Engineer: An arginine on a loop of our target, the arsenate reductase ArsC from Pseudomonadota, marks the site for this nanobody.

Target: MNILFLCTHNSCRSILAEALTRHLASQSGYETPVAVASAGSSPRGFIHPLTLQYLSKWLIATDDLQSKSWDELTEFHPDVVITVCDQAAGESCPVWFGRAVKGHWGLPDPTRAGLTPAQIDTEFKLLLDVLTKRCEALLRLQQLDQAAIASIAHAYPL

Starting binder: QVQLVESGGGLVQAGGSLRLSCVVSGSISDIYIMGWYRQAPGKQRELVAAILLEDEIVYVDSVKGRFTISKDNAKKTVYLQMNSLKPEDTADYFCNLEDLLLANSEVWGQGTQVTVSS

A model of the two together, with the target as the first chain:
């Protein structure tokens, strides 16, 4: 199963989702082989340093993560595409994503301006907790369809 | 109004050391992050090291144990001590600052070239 997370800039939320899903999939108890990627329509070109900080705090590997354009994923062939920011949900996917099942898991930007350090910490921790629950549910799905993916977001709201 | 000026780049043999400096001028809030990034020809700019909230530090794995980021608040300067340099470390090195209270506050310096010969 090939999972693609999209956010316009591919610097925080989609990176967290990719890294966390890859980490969870590497643990015992999942039967289906999983490949995970993330991309953006207008990538920042580098990962936000706070994203790397919080992944490291949660002991999640960061060595294969890159902020990149969805134009680089012509050979990935996703089975499921999940947008994680509202801007990306309004964007048309490239044709090479084919017949992928599409879903939206809108999440707040923990790197948005105006947060104090304590608020940033709370935002990242809540985001990682919700993504853990959503990604565990995704990895356990027996049938990939749009309704199942939407139900995961409703079960674990943020 | 915030400006970053890098210095300390140059040509060095593999196994050698360099110390980069980034001097901050202008007004910033008390809530900011700073880091060093690098860009090799034909490649994307990548994070090398950053000083984050509560002075927590992040390194990319390829430099961990070889590079040290530090700051001097009195001089408004961030340093990158680069030891055990490899030809793969050859790049333009850029300082970055983001004031987390302000939207669109990201600032880059002009860069300083590091060339590591084999």
């Amino acid at each position: 199963m090939n999972i693609l997370f999209l956010c316009t800039h591919n610097s925080c939320r989609s990176i967290l989702a990719e890294a966390l899903t890859r980490h969870l999939a590497s643990q015992s108890g999942y039967e289906t082989p999983v490949a995970v990627a993330s991309a953006g329509s207008s990538p920042r070109g580098f990962i936000h340093p706070l994203t790397l900080q919080y992944l490291s705090k949660w002991l999640i590997a960061t060595d294969d993560l890159q902020s990149k354009s969805w134009d680089e994923l012509t050979e990935f062939h996703p089975d499921v595409v999940i947008t994680v920011c509202d801007q990306a949900a309004g964007e048309s996917c490239p044709v090479w994503f084919g017949r992928a099942v599409k879903g939206h898991w809108g999440l707040p930007d923990p790197t948005r301006a105006g947060l104090t350090p304590a608020q940033i910490d709370t935002e990242f921790k809540l985001l990682l907790d919700v993504l853990t629950k959503r990604c565990e549910a995704l990895l356990r799905l027996q049938q990939l369809d749009q309704a199942a993916i939407a139900s995961i977001a409703h079960a674990y709201p943020l | 109004q915030v400006q970053l000026v890098e210095s300390g780049g140059g040509l060095v043999q593999a196994g050698g050391s360099l110390r980069l400096s980034c001097v901050v001028s202008g007004s910033i809030s008390d809530i900011y992050i700073m880091g060093w990034y690098r860009q090799a020809p034909g490649k994307q700019r990548e994070l090398v090291a950053a000083i984050l909230l509560e002075d927590e530090i992040v390194y990319v794995d390829s430099v961990k144990g070889r590079f040290t980021i530090s700051k001097d608040n009195a001089k408004k300067t961030v340093y990158l001590q680069m030891n055990s340099l490899k030809p793969e470390d050859t790049a333009d090195y850029f300082c970055n600052l983001e004031d987390l209270l302000l939207a669109n506050s990201e600032v880059w310096g002009q860069g300083t070239q590091v060339t590591v010969s084999s």

Analyst: Every structure I describe, and every gain, loss or tie, is computed rather than measured.

Engineer: The first binder mutant changes isoleucine 31 to asparagine, leucine 101 to glutamate, leucine 102 to arginine and alanine 103 to glutamate. Ile31 rests on target Pro117, Leu101 on target Gly114, and the other two graze target Ala113. Does it bind worse?

Analyst: No, it is predicted to bind better, and becomes the parent sequence. Asn31 keeps its contact, Glu101 and Arg102 only brush the surface, and Glu103 settles against target Ala113. Polar side chains may suit these positions, but no substitution is isolated.

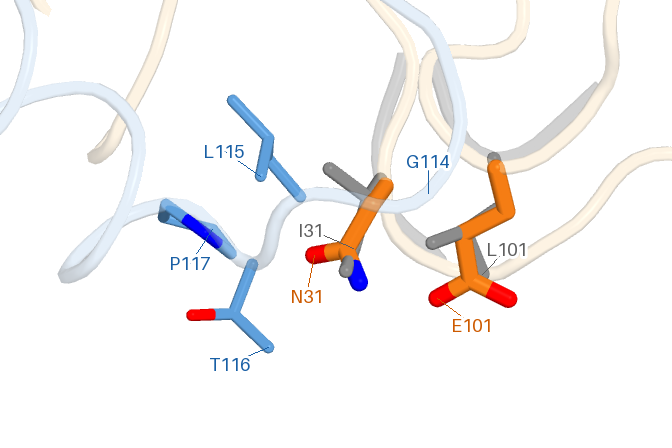
Leucine 101 to glutamate and isoleucine 31 to asparagine, old side chains gray and new orange, with target Gly114 to Pro117 blue. In every panel, a dashed line is a polar contact in that particular model; the text follows the consensus of the predictions, so the two can differ.

Engineer: Take isoleucine 33 to tyrosine, leucine 52 to histidine, glutamate 98 to leucine and glutamate 106 to aspartate. Gain, loss, or wash?

Analyst: Binder Ile33 grazes target His48 and Pro49, and binder Leu52 covers target Pro49, Leu50 and Gln53. Both glutamates form salt bridges with target Arg44, and Glu98 hydrogen-bonds to target His48. The prediction is a large loss, with no reliable placement. Disrupted charge pairing may contribute.

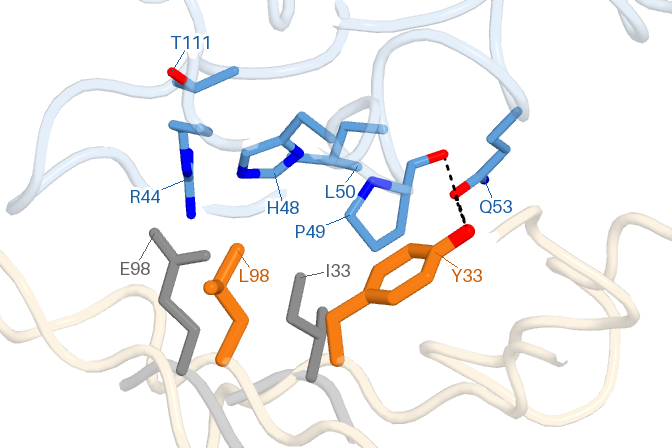
Isoleucine 33 to tyrosine and glutamate 98 to leucine, near target Arg44, His48 and Pro49.

Engineer: Should I prioritize isoleucine 33 to threonine, leucine 52 to tyrosine, glutamate 101 to glutamine and arginine 102 to glycine? The first pair meets target Pro49, and the second skims target Ala113.

Analyst: No, predicted binding falls sharply. No dependable complex emerges although the salt-bridging glutamates remain, so perhaps the Pro49 patch prefers aliphatic partners.

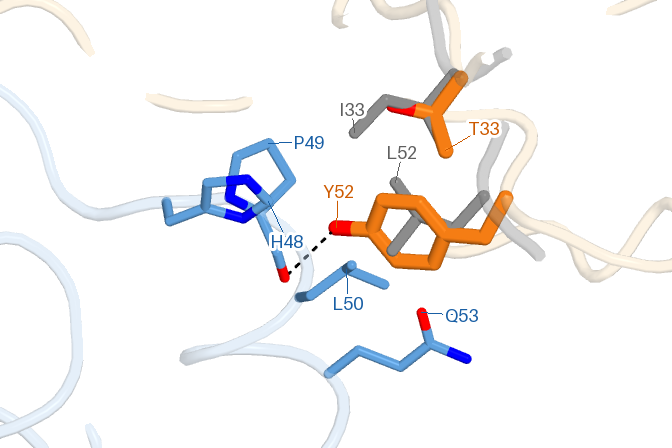
Leucine 52 to tyrosine and isoleucine 33 to threonine, near target Pro49, Leu50 and Gln53.

Engineer: Do arginine 102 to leucine, glutamate 103 to alanine and asparagine 104 to aspartate make it stickier? The first two touch target Ala113, while Asn104 has no steady partner.

Analyst: No, it is modelled as about equally sticky, so the parent sequence stays. Leu102 and Ala103 only graze that alanine. Since both restore starting residues, the earlier gain may owe more to position 31 or 101.

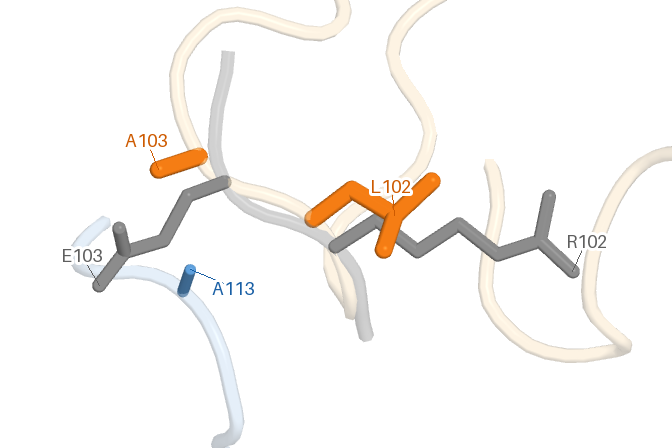
Glutamate 103 to alanine and arginine 102 to leucine, beside target Ala113.

Engineer: Is the binder stronger with leucine 53 to proline, glutamate 54 to glycine and asparagine 104 to aspartate? Only Leu53 has a steady contact, with target Pro117.

Analyst: Yes, it is predicted to be stronger, and all three carry forward. Pro53 keeps that contact, while Gly54 and Asp104 stay free. Binder Asn31 gains a hydrogen bond to the backbone of target Leu115, and Ile33 nestles against target Pro49 and Leu50, though binder Leu52 leaves Pro49. Proline and glycine may reshape CDR2 so that neighboring CDR1 sits closer.

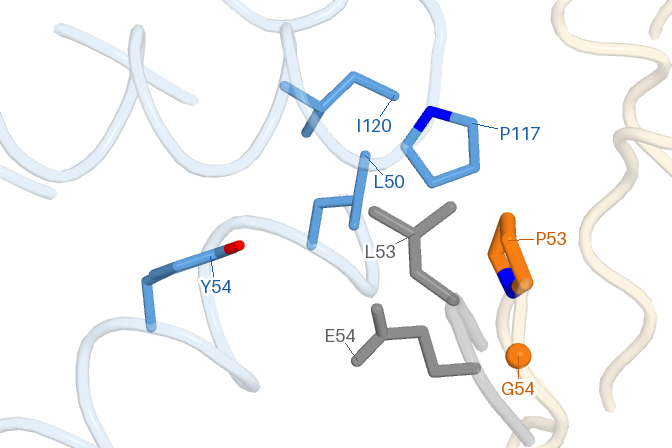
Leucine 53 to proline and glutamate 54 to glycine, near target Leu50, Pro117 and Ile120.

Engineer: Tell me whether affinity rises or falls with glycine 54 to glutamate, glutamate 56 to lysine, glutamate 103 to proline and glutamate 106 to aspartate.

Analyst: Gly54 is free, Glu56 bonds to target Gln53 and Lys57, Glu103 touches target Ala113, and Glu106 meets target Arg44 and Phe46. Computed affinity falls steeply, and the pose changes. Pro103 lies against target Gly114, and the other three hold nothing steadily. Lysine probably repels Lys57, and aspartate may be too short for Arg44.

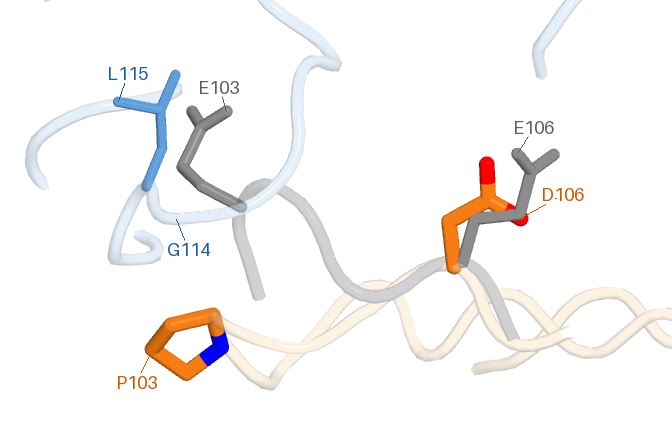
Glutamate 103 to proline and glutamate 106 to aspartate, with target Gly114 and Leu115 and the old binder overlaid on the new pose.

Engineer: Is binding worse with proline 53 to serine, glutamate 98 to leucine, glutamate 101 to leucine and glutamate 103 to glycine? Pro53 meets target Pro117, Glu98 holds target Arg44 and His48, and the others lie by target Ala113.

Analyst: Yes, it is predicted to be far worse, with no trustworthy pose. Leucine cannot replace Glu98's salt bridge or hydrogen bond, a plausible cause.

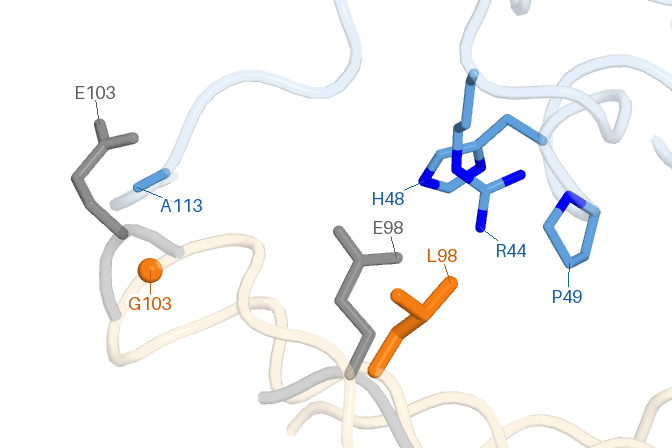
Glutamate 98 to leucine and glutamate 103 to glycine, near target Arg44, His48 and Ala113.

Engineer: Quick check on asparagine 31 to aspartate, isoleucine 33 to phenylalanine, leucine 52 to isoleucine and valine 58 to proline: gain, loss, or wash?

Analyst: Asn31 meets target Leu115 and Pro117, and the others line target Pro49, Leu50 and Gln53, Val58 only loosely. Expect a large loss. The placement is uncertain, but phenylalanine may crowd the patch, and proline may distort the binder's strand.

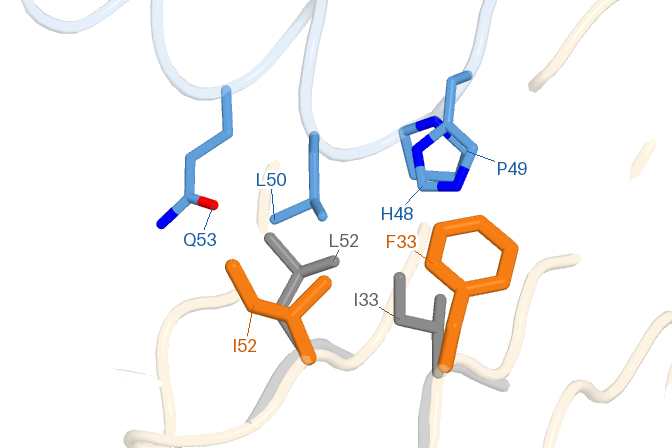
Isoleucine 33 to phenylalanine and leucine 52 to isoleucine, overlaid on the earlier pose near target Pro49 and Gln53.

Engineer: Should I prioritize isoleucine 33 to arginine, glutamate 98 to lysine, leucine 100 to phenylalanine and glutamate 103 to arginine? Their target partners include Pro49, Arg44, the Gly114 backbone and Ala113, respectively.

Analyst: No, predicted binding drops heavily, and no clear complex forms. Added positive charge near Arg44 likely turns attraction into repulsion.

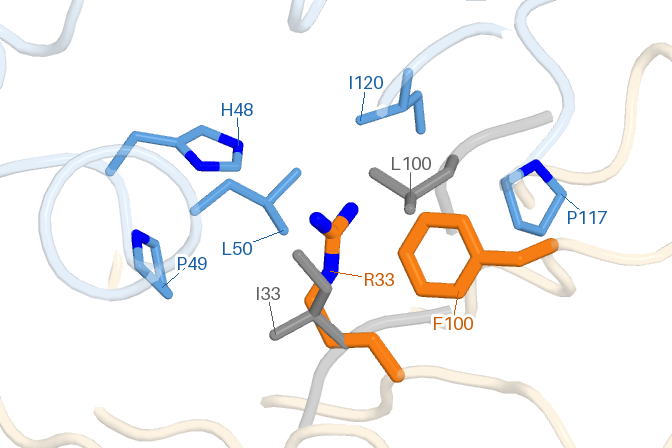
Isoleucine 33 to arginine and leucine 100 to phenylalanine, near target Pro49, Leu50 and Ile120.

Engineer: Is it stickier with glutamate 98 to histidine, leucine 100 to valine and glutamate 101 to glutamine? Glu98 pairs with target Arg44, and Leu100 bonds backbone to backbone with target Gly114, which Glu101 brushes.

Analyst: No, it is modelled as much less sticky, without a settled pose. Valine can still offer a backbone bond, so I suspect the lost charge at 98.

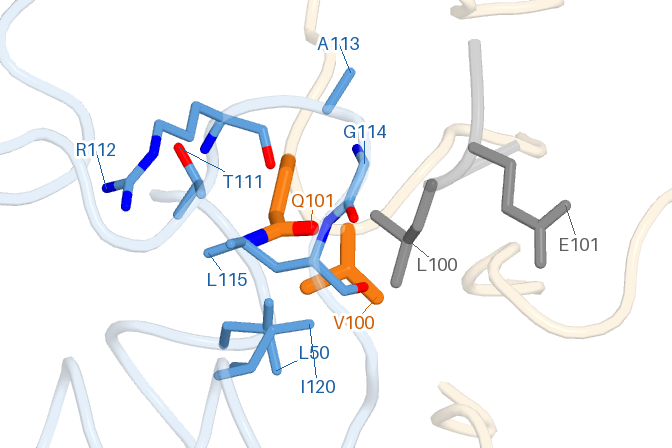
Glutamate 101 to glutamine and leucine 100 to valine, overlaid on the earlier pose near target Ala113, Gly114 and Leu115.

Engineer: Do proline 53 to tyrosine and glutamate 56 to valine give a stronger binder? Pro53 touches target Pro117, and Glu56 bonds to target Gln53 and Lys57.

Analyst: No, a far weaker one is predicted. Tyr53 adds packing against target Leu50 and Ile120 and a hydrogen bond to target Tyr54, but Val56 merely rests on target Gln53. Binder Asn31 loses its hydrogen bond, Ile33 leaves target Pro49, and binder Asp61 nears the like-charged target Asp63. The extra packing apparently cannot repay these costs and the missing salt bridge.

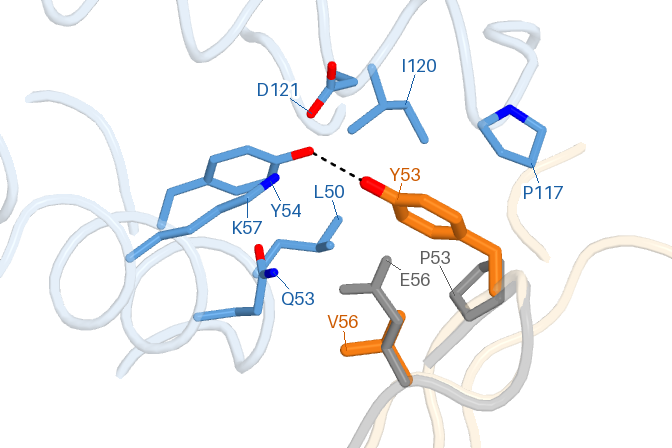
Proline 53 to tyrosine and glutamate 56 to valine, near target Gln53, Tyr54, Lys57 and Pro117.

Engineer: Tell me whether leucine 52 to methionine with valine 58 to isoleucine gains or loses affinity. Binder Leu52 rests on target Gln53, while Val58 skims target Pro49, Leu52 and Gln53.

Analyst: It gains predicted affinity and becomes the parent sequence. Met52 covers target Pro49, Leu50 and Gln53, and Ile58 presses against Pro49 and Gln53, though binder Ala50 loses Pro49. Slightly longer nonpolar side chains seem to fit this helix better.

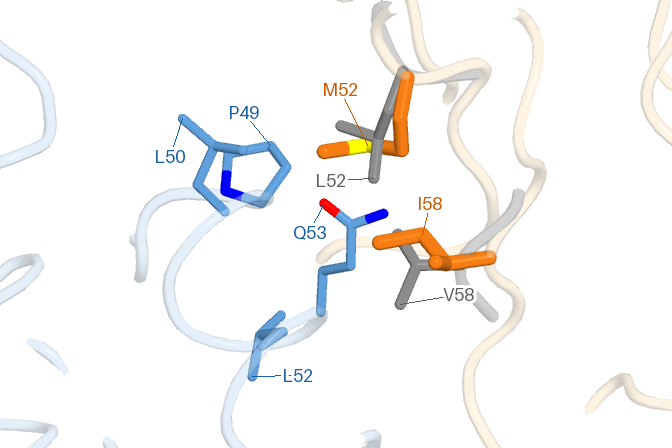
Leucine 52 to methionine and valine 58 to isoleucine, near target Pro49, Leu50, Leu52 and Gln53.

Engineer: Is binding worse with methionine 52 to alanine, proline 53 to serine, glutamate 56 to asparagine and glutamate 106 to proline? Their target partners include Pro49, Pro117, Lys57 and Arg44, respectively.

Analyst: Yes, far worse in the prediction, with no credible placement. Removing nonpolar cover and salt bridges together probably leaves too little grip.

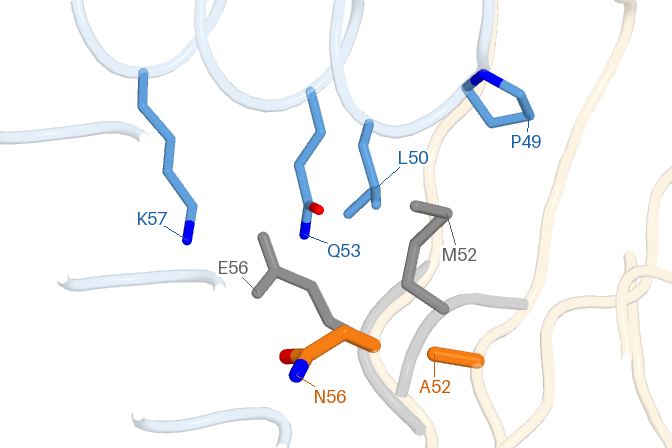
Glutamate 56 to asparagine and methionine 52 to alanine, overlaid on the earlier pose near target Pro49, Gln53 and Lys57.

Engineer: Consider glutamate 98 to glycine, leucine 100 to glycine, glutamate 103 to aspartate and glutamate 106 to asparagine. Gain, loss, or wash?

Analyst: Glu98 and Glu106 hold target Arg44, while Leu100 and Glu103 meet target Gly114 and Ala113. A large loss is computed, with the pose unresolved. Arg44 loses its acidic partners, and the glycines may loosen CDR3.

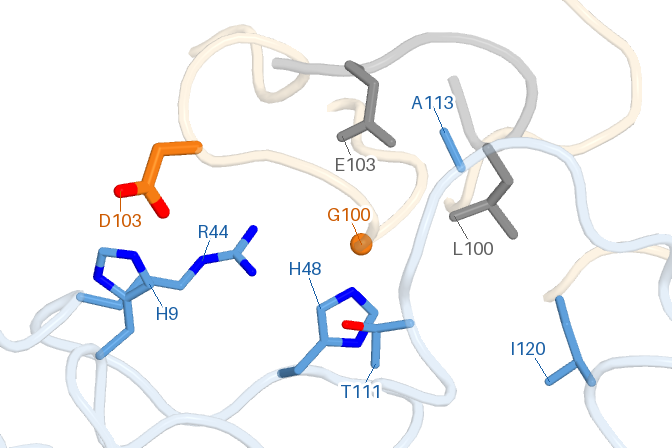
Leucine 100 to glycine and glutamate 103 to aspartate, overlaid on the earlier pose near target Arg44, Thr111 and Ala113.

Engineer: Should I prioritize glutamate 56 to methionine, isoleucine 58 to methionine and glutamate 98 to aspartate? The glutamates pair with target Lys57 and Arg44, and Ile58 touches target Pro49 and Gln53.

Analyst: No, expected binding falls a long way, and no firm pose remains. Methionine cannot form a salt bridge, and aspartate keeps the charge but may lack the reach.

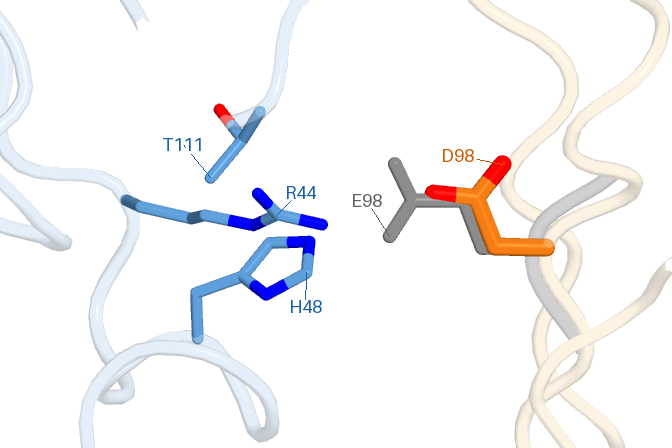
Glutamate 98 to aspartate, overlaid on the earlier pose near target Arg44, His48 and Thr111.

Engineer: Which design is best overall?

Analyst: The parent sequence carrying Asn31, Met52, Pro53, Gly54, Ile58, Glu101, Arg102, Glu103 and Asp104. It is predicted to bind far better than the start, with a confidently modelled interface.

Final binder: QVQLVESGGGLVQAGGSLRLSCVVSGSISDNYIMGWYRQAPGKQRELVAAIMPGDEIIYVDSVKGRFTISKDNAKKTVYLQMNSLKPEDTADYFCNLEDLEREDSEVWGQGTQVTVSS

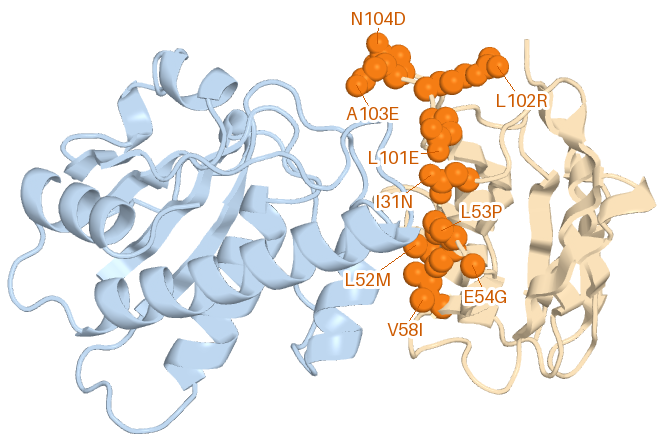
The final complex, target pale blue and binder pale orange, with side chains that differ from the start as orange spheres.

Engineer: What does this target want from a binder?

Analyst: The predictions favor glutamates at binder positions 98 and 106 for target Arg44, and at 56 for target Lys57 and Gln53. They favor nonpolar Ile33, Met52 and Ile58 around target Pro49, and compact Pro53 against target Pro117. Binder Asn31 and Leu100 bond to the target's backbone, while Tyr37 and Trp108, never varied, cover target Phe46.

They disfavor shortening, neutralizing or reversing those glutamates, and placing aromatic or polar side chains at binder position 33 or 52. The substitutions always come in groups, so each single-position preference remains an inference.